# Editing a helical minibinder against a HypC/HybG/HupF chaperone

Target, a bacterial hydrogenase formation chaperone of the HypC/HybG/HupF family: MCLAIPMRVIETRGTENDPFDPLIALVDADGVTREIRLDLADRIPDPDEYVIIHAGFAIRTLTTEEAEHNLALMREMAEAVAEHDKEQGNHHEQ

Starting binder, 88 residues: SERQKLEIYELMGELSGRIRIKMIKWGFSDEAMSFHFRLYQYFMQGNIDKAFEEFENADFSDRERSYLSLVLDLFDEIQEELDELDNQ

The target site comprises strand residues R37, H54, F57 and I59, plus loop residues including E16 to F20, D39 to D42, and A55. The binder meets it with helices 1 and 4.

Every structure and binding outcome here is computed, not measured. Each design is compared with its parent, the best design so far.

## L11S, K22P, D73N and L74V

Placed in the starting binder, L11S, K22P, D73N and L74V shift predicted binding very unfavorably. In the parent, binder L11 rests on target I59, K22 on target D39, and L74 on target H54 and F57, while D73 grazes target A55. The variant has no reliable placement. Smaller side chains and a helix-breaking proline are all plausible causes.

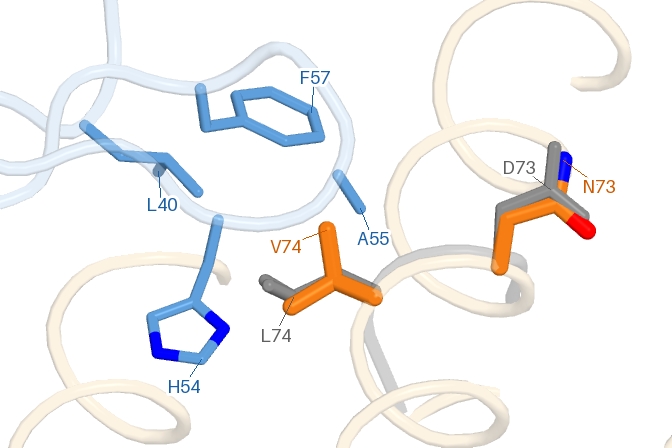
L74V and D73N, overlaid on the parent's pose near target L40, H54, A55 and F57, with old side chains gray, new ones orange and target residues blue. Throughout, dashed lines are the polar contacts of just the one model drawn; the text goes by what most predictions agree on, which may be fewer bonds.

## I21A, K25Q and L85V

Predicted engagement of the target intensifies with I21A, K25Q and L85V. Binder positions 21 and 85 make no lasting target contact before or after, and Q25 only brushes target N17, as K25 does. The contacts do not explain the gain. This design becomes the parent.

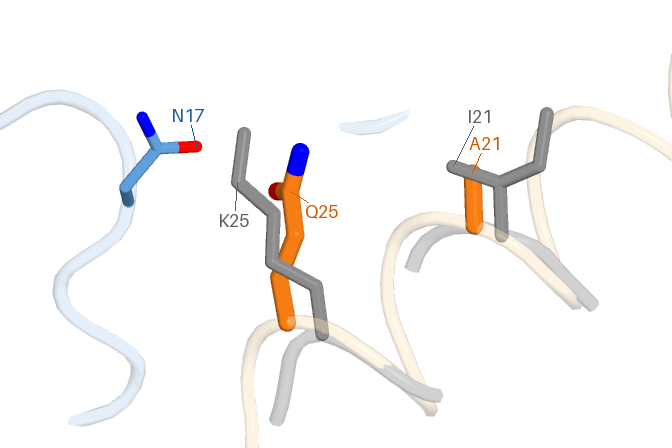
K25Q and I21A, with target N17.

## L70S, V71L and L74W

L70S, V71L and L74W on the target: probable severe impairment. The parent's L70 lies against target R37 and F57, V71 skims F57, and L74 touches target H54, A55 and F57. Shrinking one side chain while enlarging its neighbors may spoil this fit, though the model is too uncertain to show how.

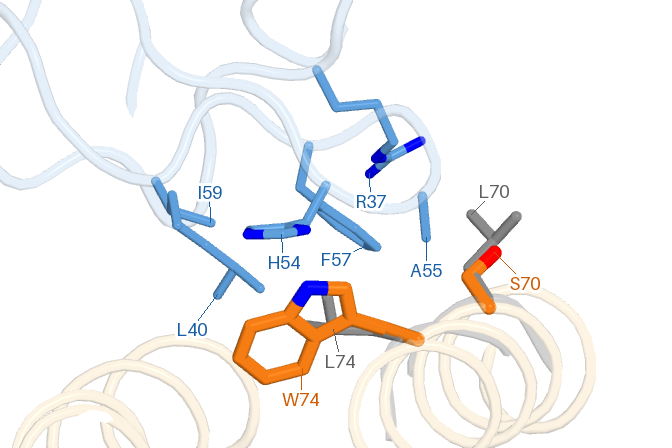
L74W and L70S, overlaid on the parent's pose near target R37, H54, A55 and F57.

## R18L, L70I and E77R

Once R18L, L70I and E77R are introduced, the design is predicted to bind far more weakly, with no dependable pose. Binder R18 normally hydrogen-bonds to the backbone of target L40 and I59, which a leucine side chain cannot do. Binder E77 bonds to target H54 and the A55 backbone, and arginine reverses its charge. Either change, or reshaping position 70, could contribute.

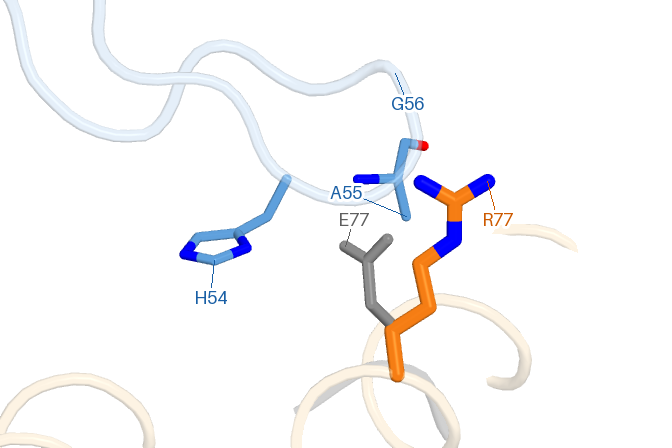
E77R, overlaid on the parent's pose near target H54, A55 and G56.

## L74F

L74F, placed in the parent, shifts modelled binding very unfavorably. The binder's leucine fits against target H54, A55 and F57, whereas phenylalanine yields no trustworthy complex. Both are hydrophobic, so this lone edit suggests that shape matters here.

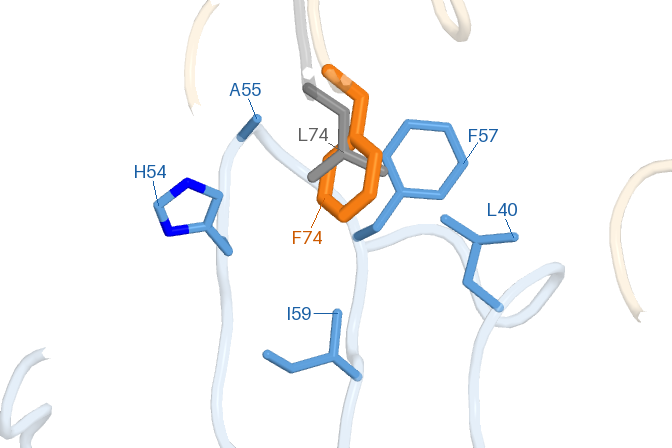
L74F, with target L40, H54, A55, F57 and I59.

## D73K, L74V and E77K

Computed engagement wanes sharply in the D73K, L74V and E77K variant, whose position is unresolved. Binder D73 scarcely reaches the target, but L74 and E77 both contact target H54 and A55. Valine shortens the hydrophobic side chain, and lysine cannot accept hydrogen bonds as glutamate does. Their effects cannot be separated.

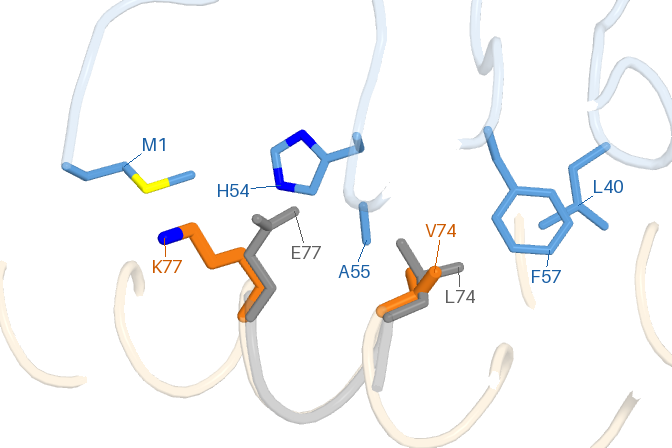
L74V and E77K, with target L40, H54, A55 and F57.

## W26Y, R63V and E84A

W26Y, R63V and E84A on the target: probable wash. Binder W26 touches target P19 and D39, while tyrosine lies along N17, D18 and P19 and hydrogen-bonds to D39. Binder V63 meets target P19 and F20 more fully than arginine does, and position 84 stays out of contact. Extra contacts need not improve a prediction, and the parent is kept.

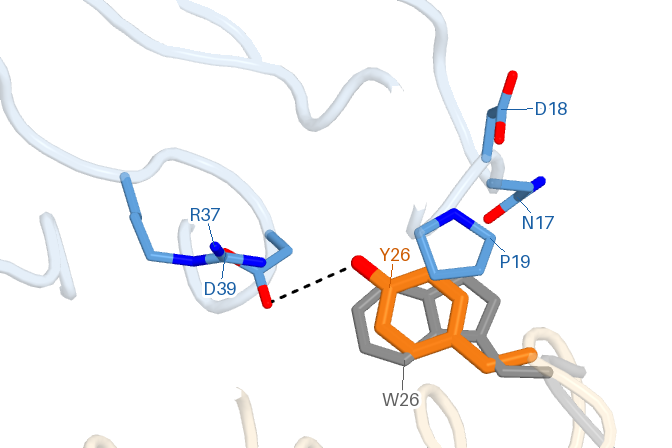
W26Y, with target N17, D18, P19, R37 and D39.

## L74N

Once L74N is introduced, the binder is expected to be much weaker, and it cannot be positioned reliably. Asparagine is close to leucine in size but puts a polar amide where hydrocarbon meets target H54, A55 and F57. Taken with L74F, this suggests that the position needs both leucine's shape and its nonpolar character.

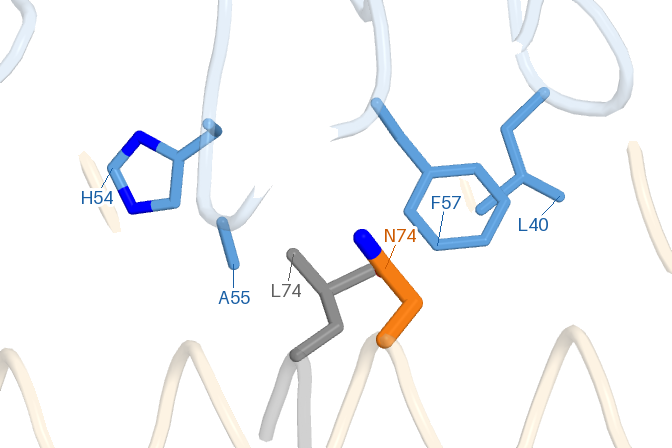
L74N, with target L40, H54, A55 and F57.

## I19K, K22R and L70K

In the parent, I19K, K22R and L70K shift predicted binding unfavorably. Binder R22 keeps lysine's contacts with target N17 and D39 and adds a hydrogen bond to the D39 backbone. However, binder K19 nearly loses target L40, and K70 keeps target F57 but loses R37, whose positive charge it shares. The lost packing may outweigh the new bond.

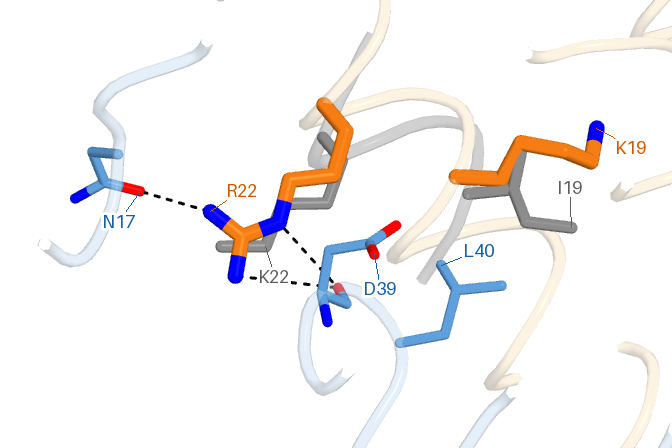
K22R and I19K, with target N17, D39 and L40.

## Q25L, L70I, D73Y and E77W

Predicted engagement wanes steeply with Q25L, L70I, D73Y and E77W, leaving no credible arrangement. The parent's Q25 and D73 are marginal contacts, whereas its L70 meets target R37 and F57 and its E77 bonds to target H54 and A55. Replacing acids with bulky rings may remove those bonds and crowd the site.

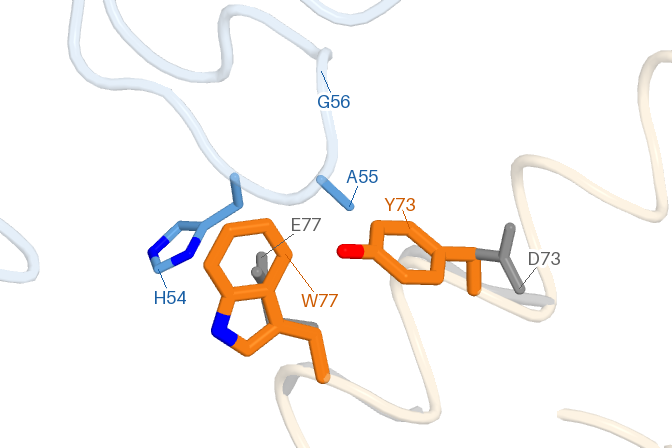
E77W and D73Y, overlaid on the parent's pose near target H54, A55 and G56.

## E77L

E77L on the target: probable impairment. The binder's leucine still touches target H54, but it loses contact with A55 and the hydrogen bonds to both. Because the edit stands alone, it suggests that glutamate's carboxylate contributes something hydrophobic contact cannot replace.

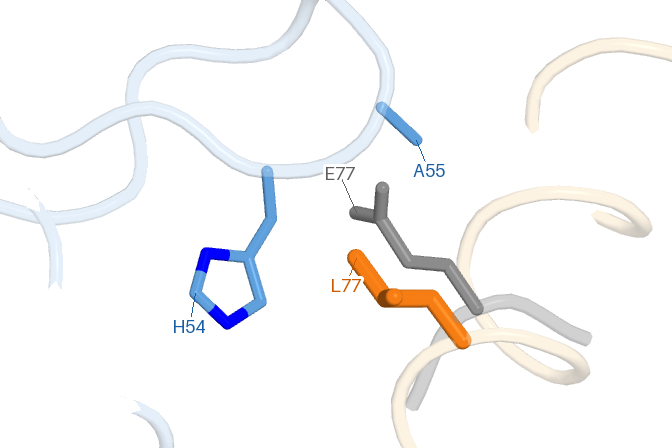
E77L, with target H54 and A55.

## L70I

Once L70I is introduced, the design becomes a weaker binder in the model. Isoleucine retains target F57 but loses R37, while binder Q25 gains contact with target N17. Isoleucine branches nearer the backbone than leucine, which may keep it from spanning R37 and F57.

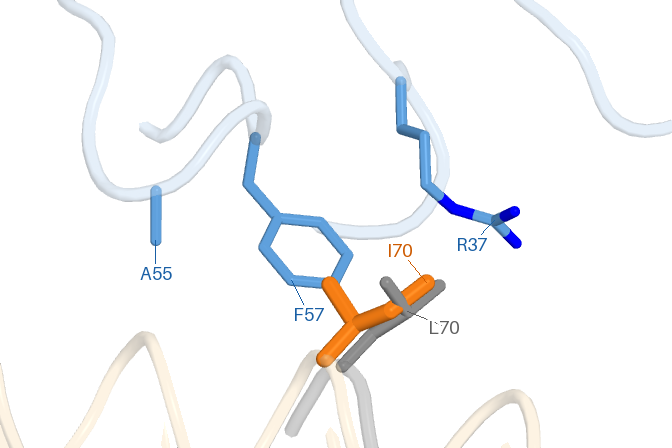
L70I, with target R37, A55 and F57.

## W26N, L74Y, E77L and E81V

W26N, L74Y, E77L and E81V, placed in the parent, shift computed binding very unfavorably, and no pose is convincing. The edits remove the binder's ring beside target P19 and D39, enlarge position 74, and take away the E77 and E81 carboxylates that bond to target H54. E77L alone does less predicted harm, so the other edits probably add to it.

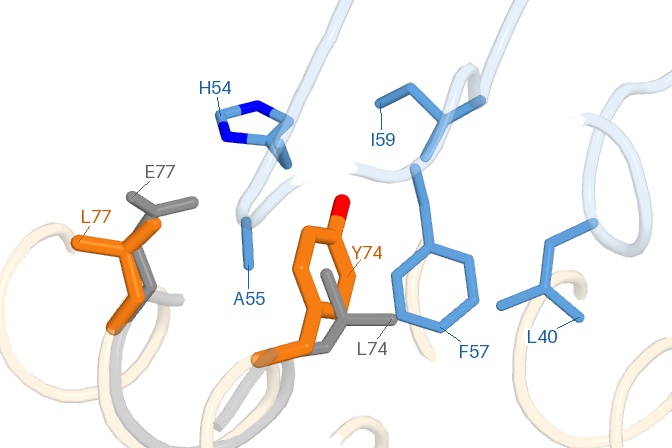
L74Y and E77L, overlaid on the parent's pose near target H54, A55 and F57.

## L70V

Modelled engagement of the target wanes in the L70V variant. Like isoleucine and lysine at this position, valine keeps target F57 and loses R37. The repetition supports the inference that leucine's value lies in reaching both.

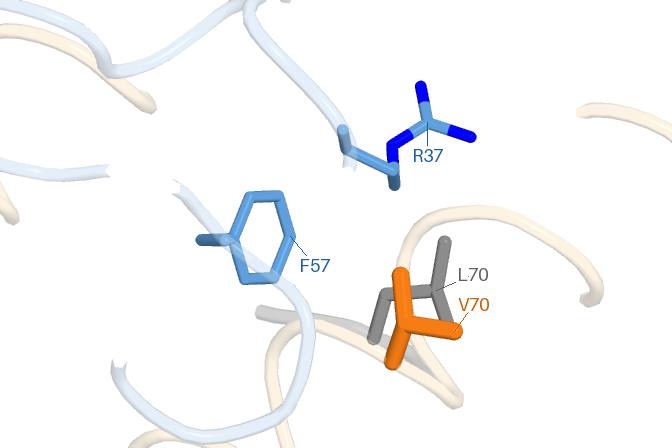
L70V, with target R37 and F57.

## I19V, W26Y, Y67W and E81D

I19V, W26Y, Y67W and E81D on the target: probable improvement. Binder V19 retains target L40, and Y26 again lines target N17 to P19 and bonds to D39. Binder W67 trades tyrosine's contacts with target R37 and F57 for P19 and L40, keeping a hydrogen bond to D39. The shorter D81 loses the bond to target H54.

Elsewhere, binder Q25 gains a bond to the target's E16 backbone, and binder S66 meets target F20. A fuller grip on this loop may explain the gain, but no edit is isolated, and W26Y also appears in a design that makes no headway. All four carry forward.

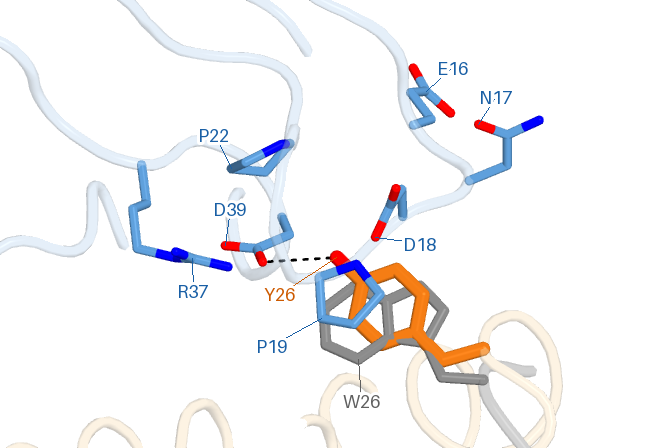
W26Y, with target E16, N17, D18, P19, R37 and D39.

## S66Y

Once S66Y is introduced, the design is predicted to be a tighter binder. Serine touches only target F20, whereas tyrosine covers P19 and F20 and hydrogen-bonds to R37. Binder L15 also moves from target I59 to L40. Tyrosine plausibly suits this spot by offering a ring to the nonpolar loop residues and a hydroxyl to the arginine. This is the new parent.

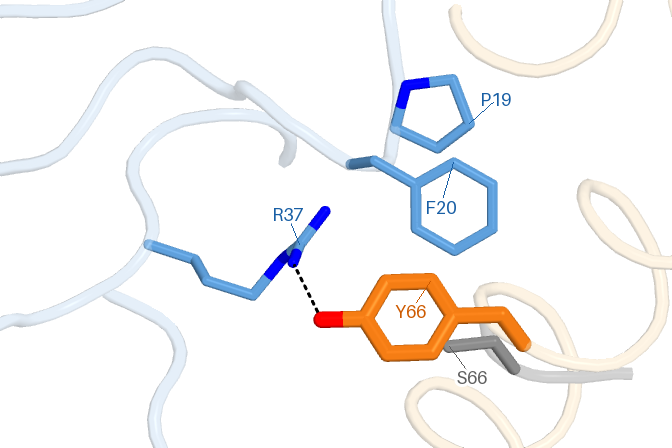
S66Y, with target P19, F20 and R37.

## L11F, R18L, Y26S and L74M

Placed in this parent, L11F, R18L, Y26S and L74M shift expected binding very unfavorably, leaving the pose undetermined. They enlarge the binder's contact with target I59, remove R18's hydrogen-bonding group and Y26's ring, and substitute a flexible chain beside target H54, A55 and F57. The result fits the sensitivity of position 74 but cannot be assigned to methionine alone.

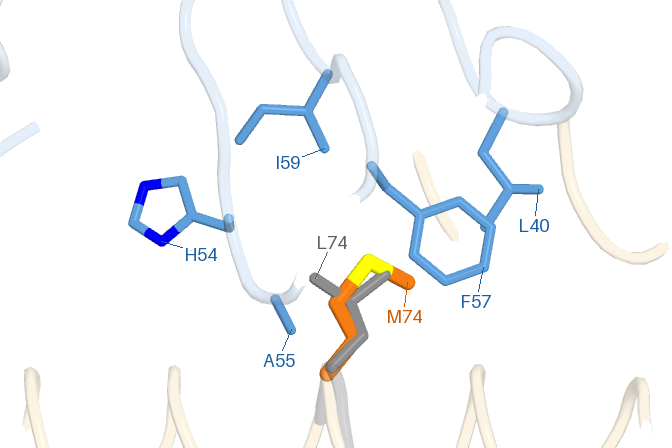
L74M, overlaid on the parent's pose near target L40, H54, A55, F57 and I59.

## Q4S, V19A, K22N and Y26N

Predicted engagement wanes with Q4S, V19A, K22N and Y26N. Binder position 4 stays out of contact, while A19 and N22 withdraw to the fringes of target L40 and D39, respectively. Binder N26 keeps target P19 and bonds to the N17 backbone, but loses D18 and D39. Binder W67 also loses its bond to D39, and Q25 its bond to the target's E16 backbone. Shorter side chains seem to loosen the hold on these loops.

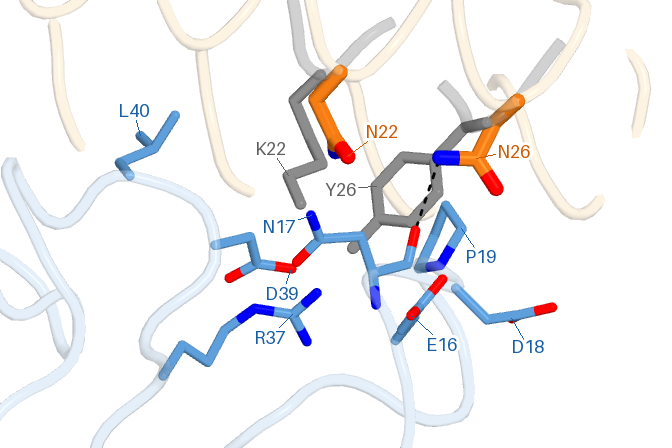
Y26N and K22N, with target N17, D18, P19, D39 and L40.

## E7D

E7D on the target: probable wash. The shorter acid loses the binder's contact with target M1, while binder L15 regains target I59. The M1 contact appears dispensable, and the parent is kept.

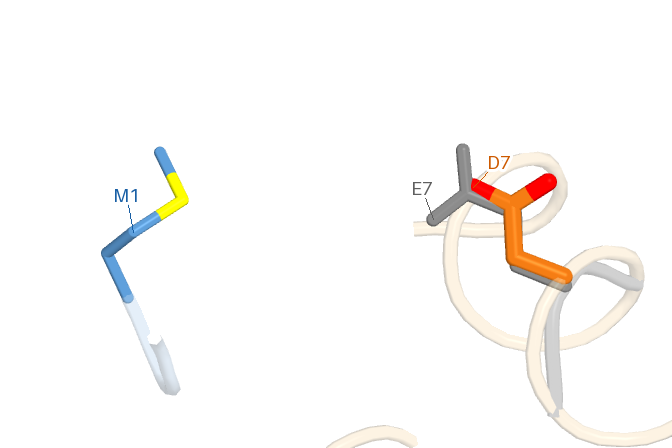
E7D, with target M1.

## The final design

The best design is the S66Y variant, which also carries I19V, I21A, K25Q, W26Y, Y67W, E81D and L85V. Its interface is modelled with confidence, and its predicted binding is far better than the starting binder's.

Final sequence: SERQKLEIYELMGELSGRVRAKMIQYGFSDEAMSFHFRLYQYFMQGNIDKAFEEFENADFSDRERYWLSLVLDLFDEIQEDLDEVDNQ

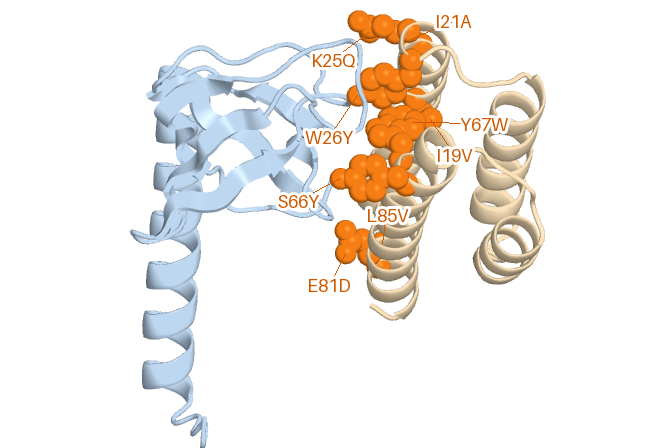
The final complex, with the target pale blue, the binder pale orange and side chains that differ from the start as orange spheres.

## What the target wants

The predictions favor leucine at binder position 74, against target H54, A55 and F57, and at 70, spanning target R37 and F57. At 77 they favor glutamate, bonding to target H54 and the A55 backbone. At 66 they favor tyrosine, joining target P19 and F20 to R37. Single edits support each of these.

Evidence from combined edits is less certain. It favors hydrogen-bonding aromatics at binder positions 26 and 67 near target P19 and D39, valine or isoleucine at 19 against target L40, and arginine at 18 to bond with the target backbone.

The predictions argue against aromatic or polar replacements at binder position 74, branching near the backbone at 70, losing the carboxylate at 77, and shortening 19, 22 and 26 together.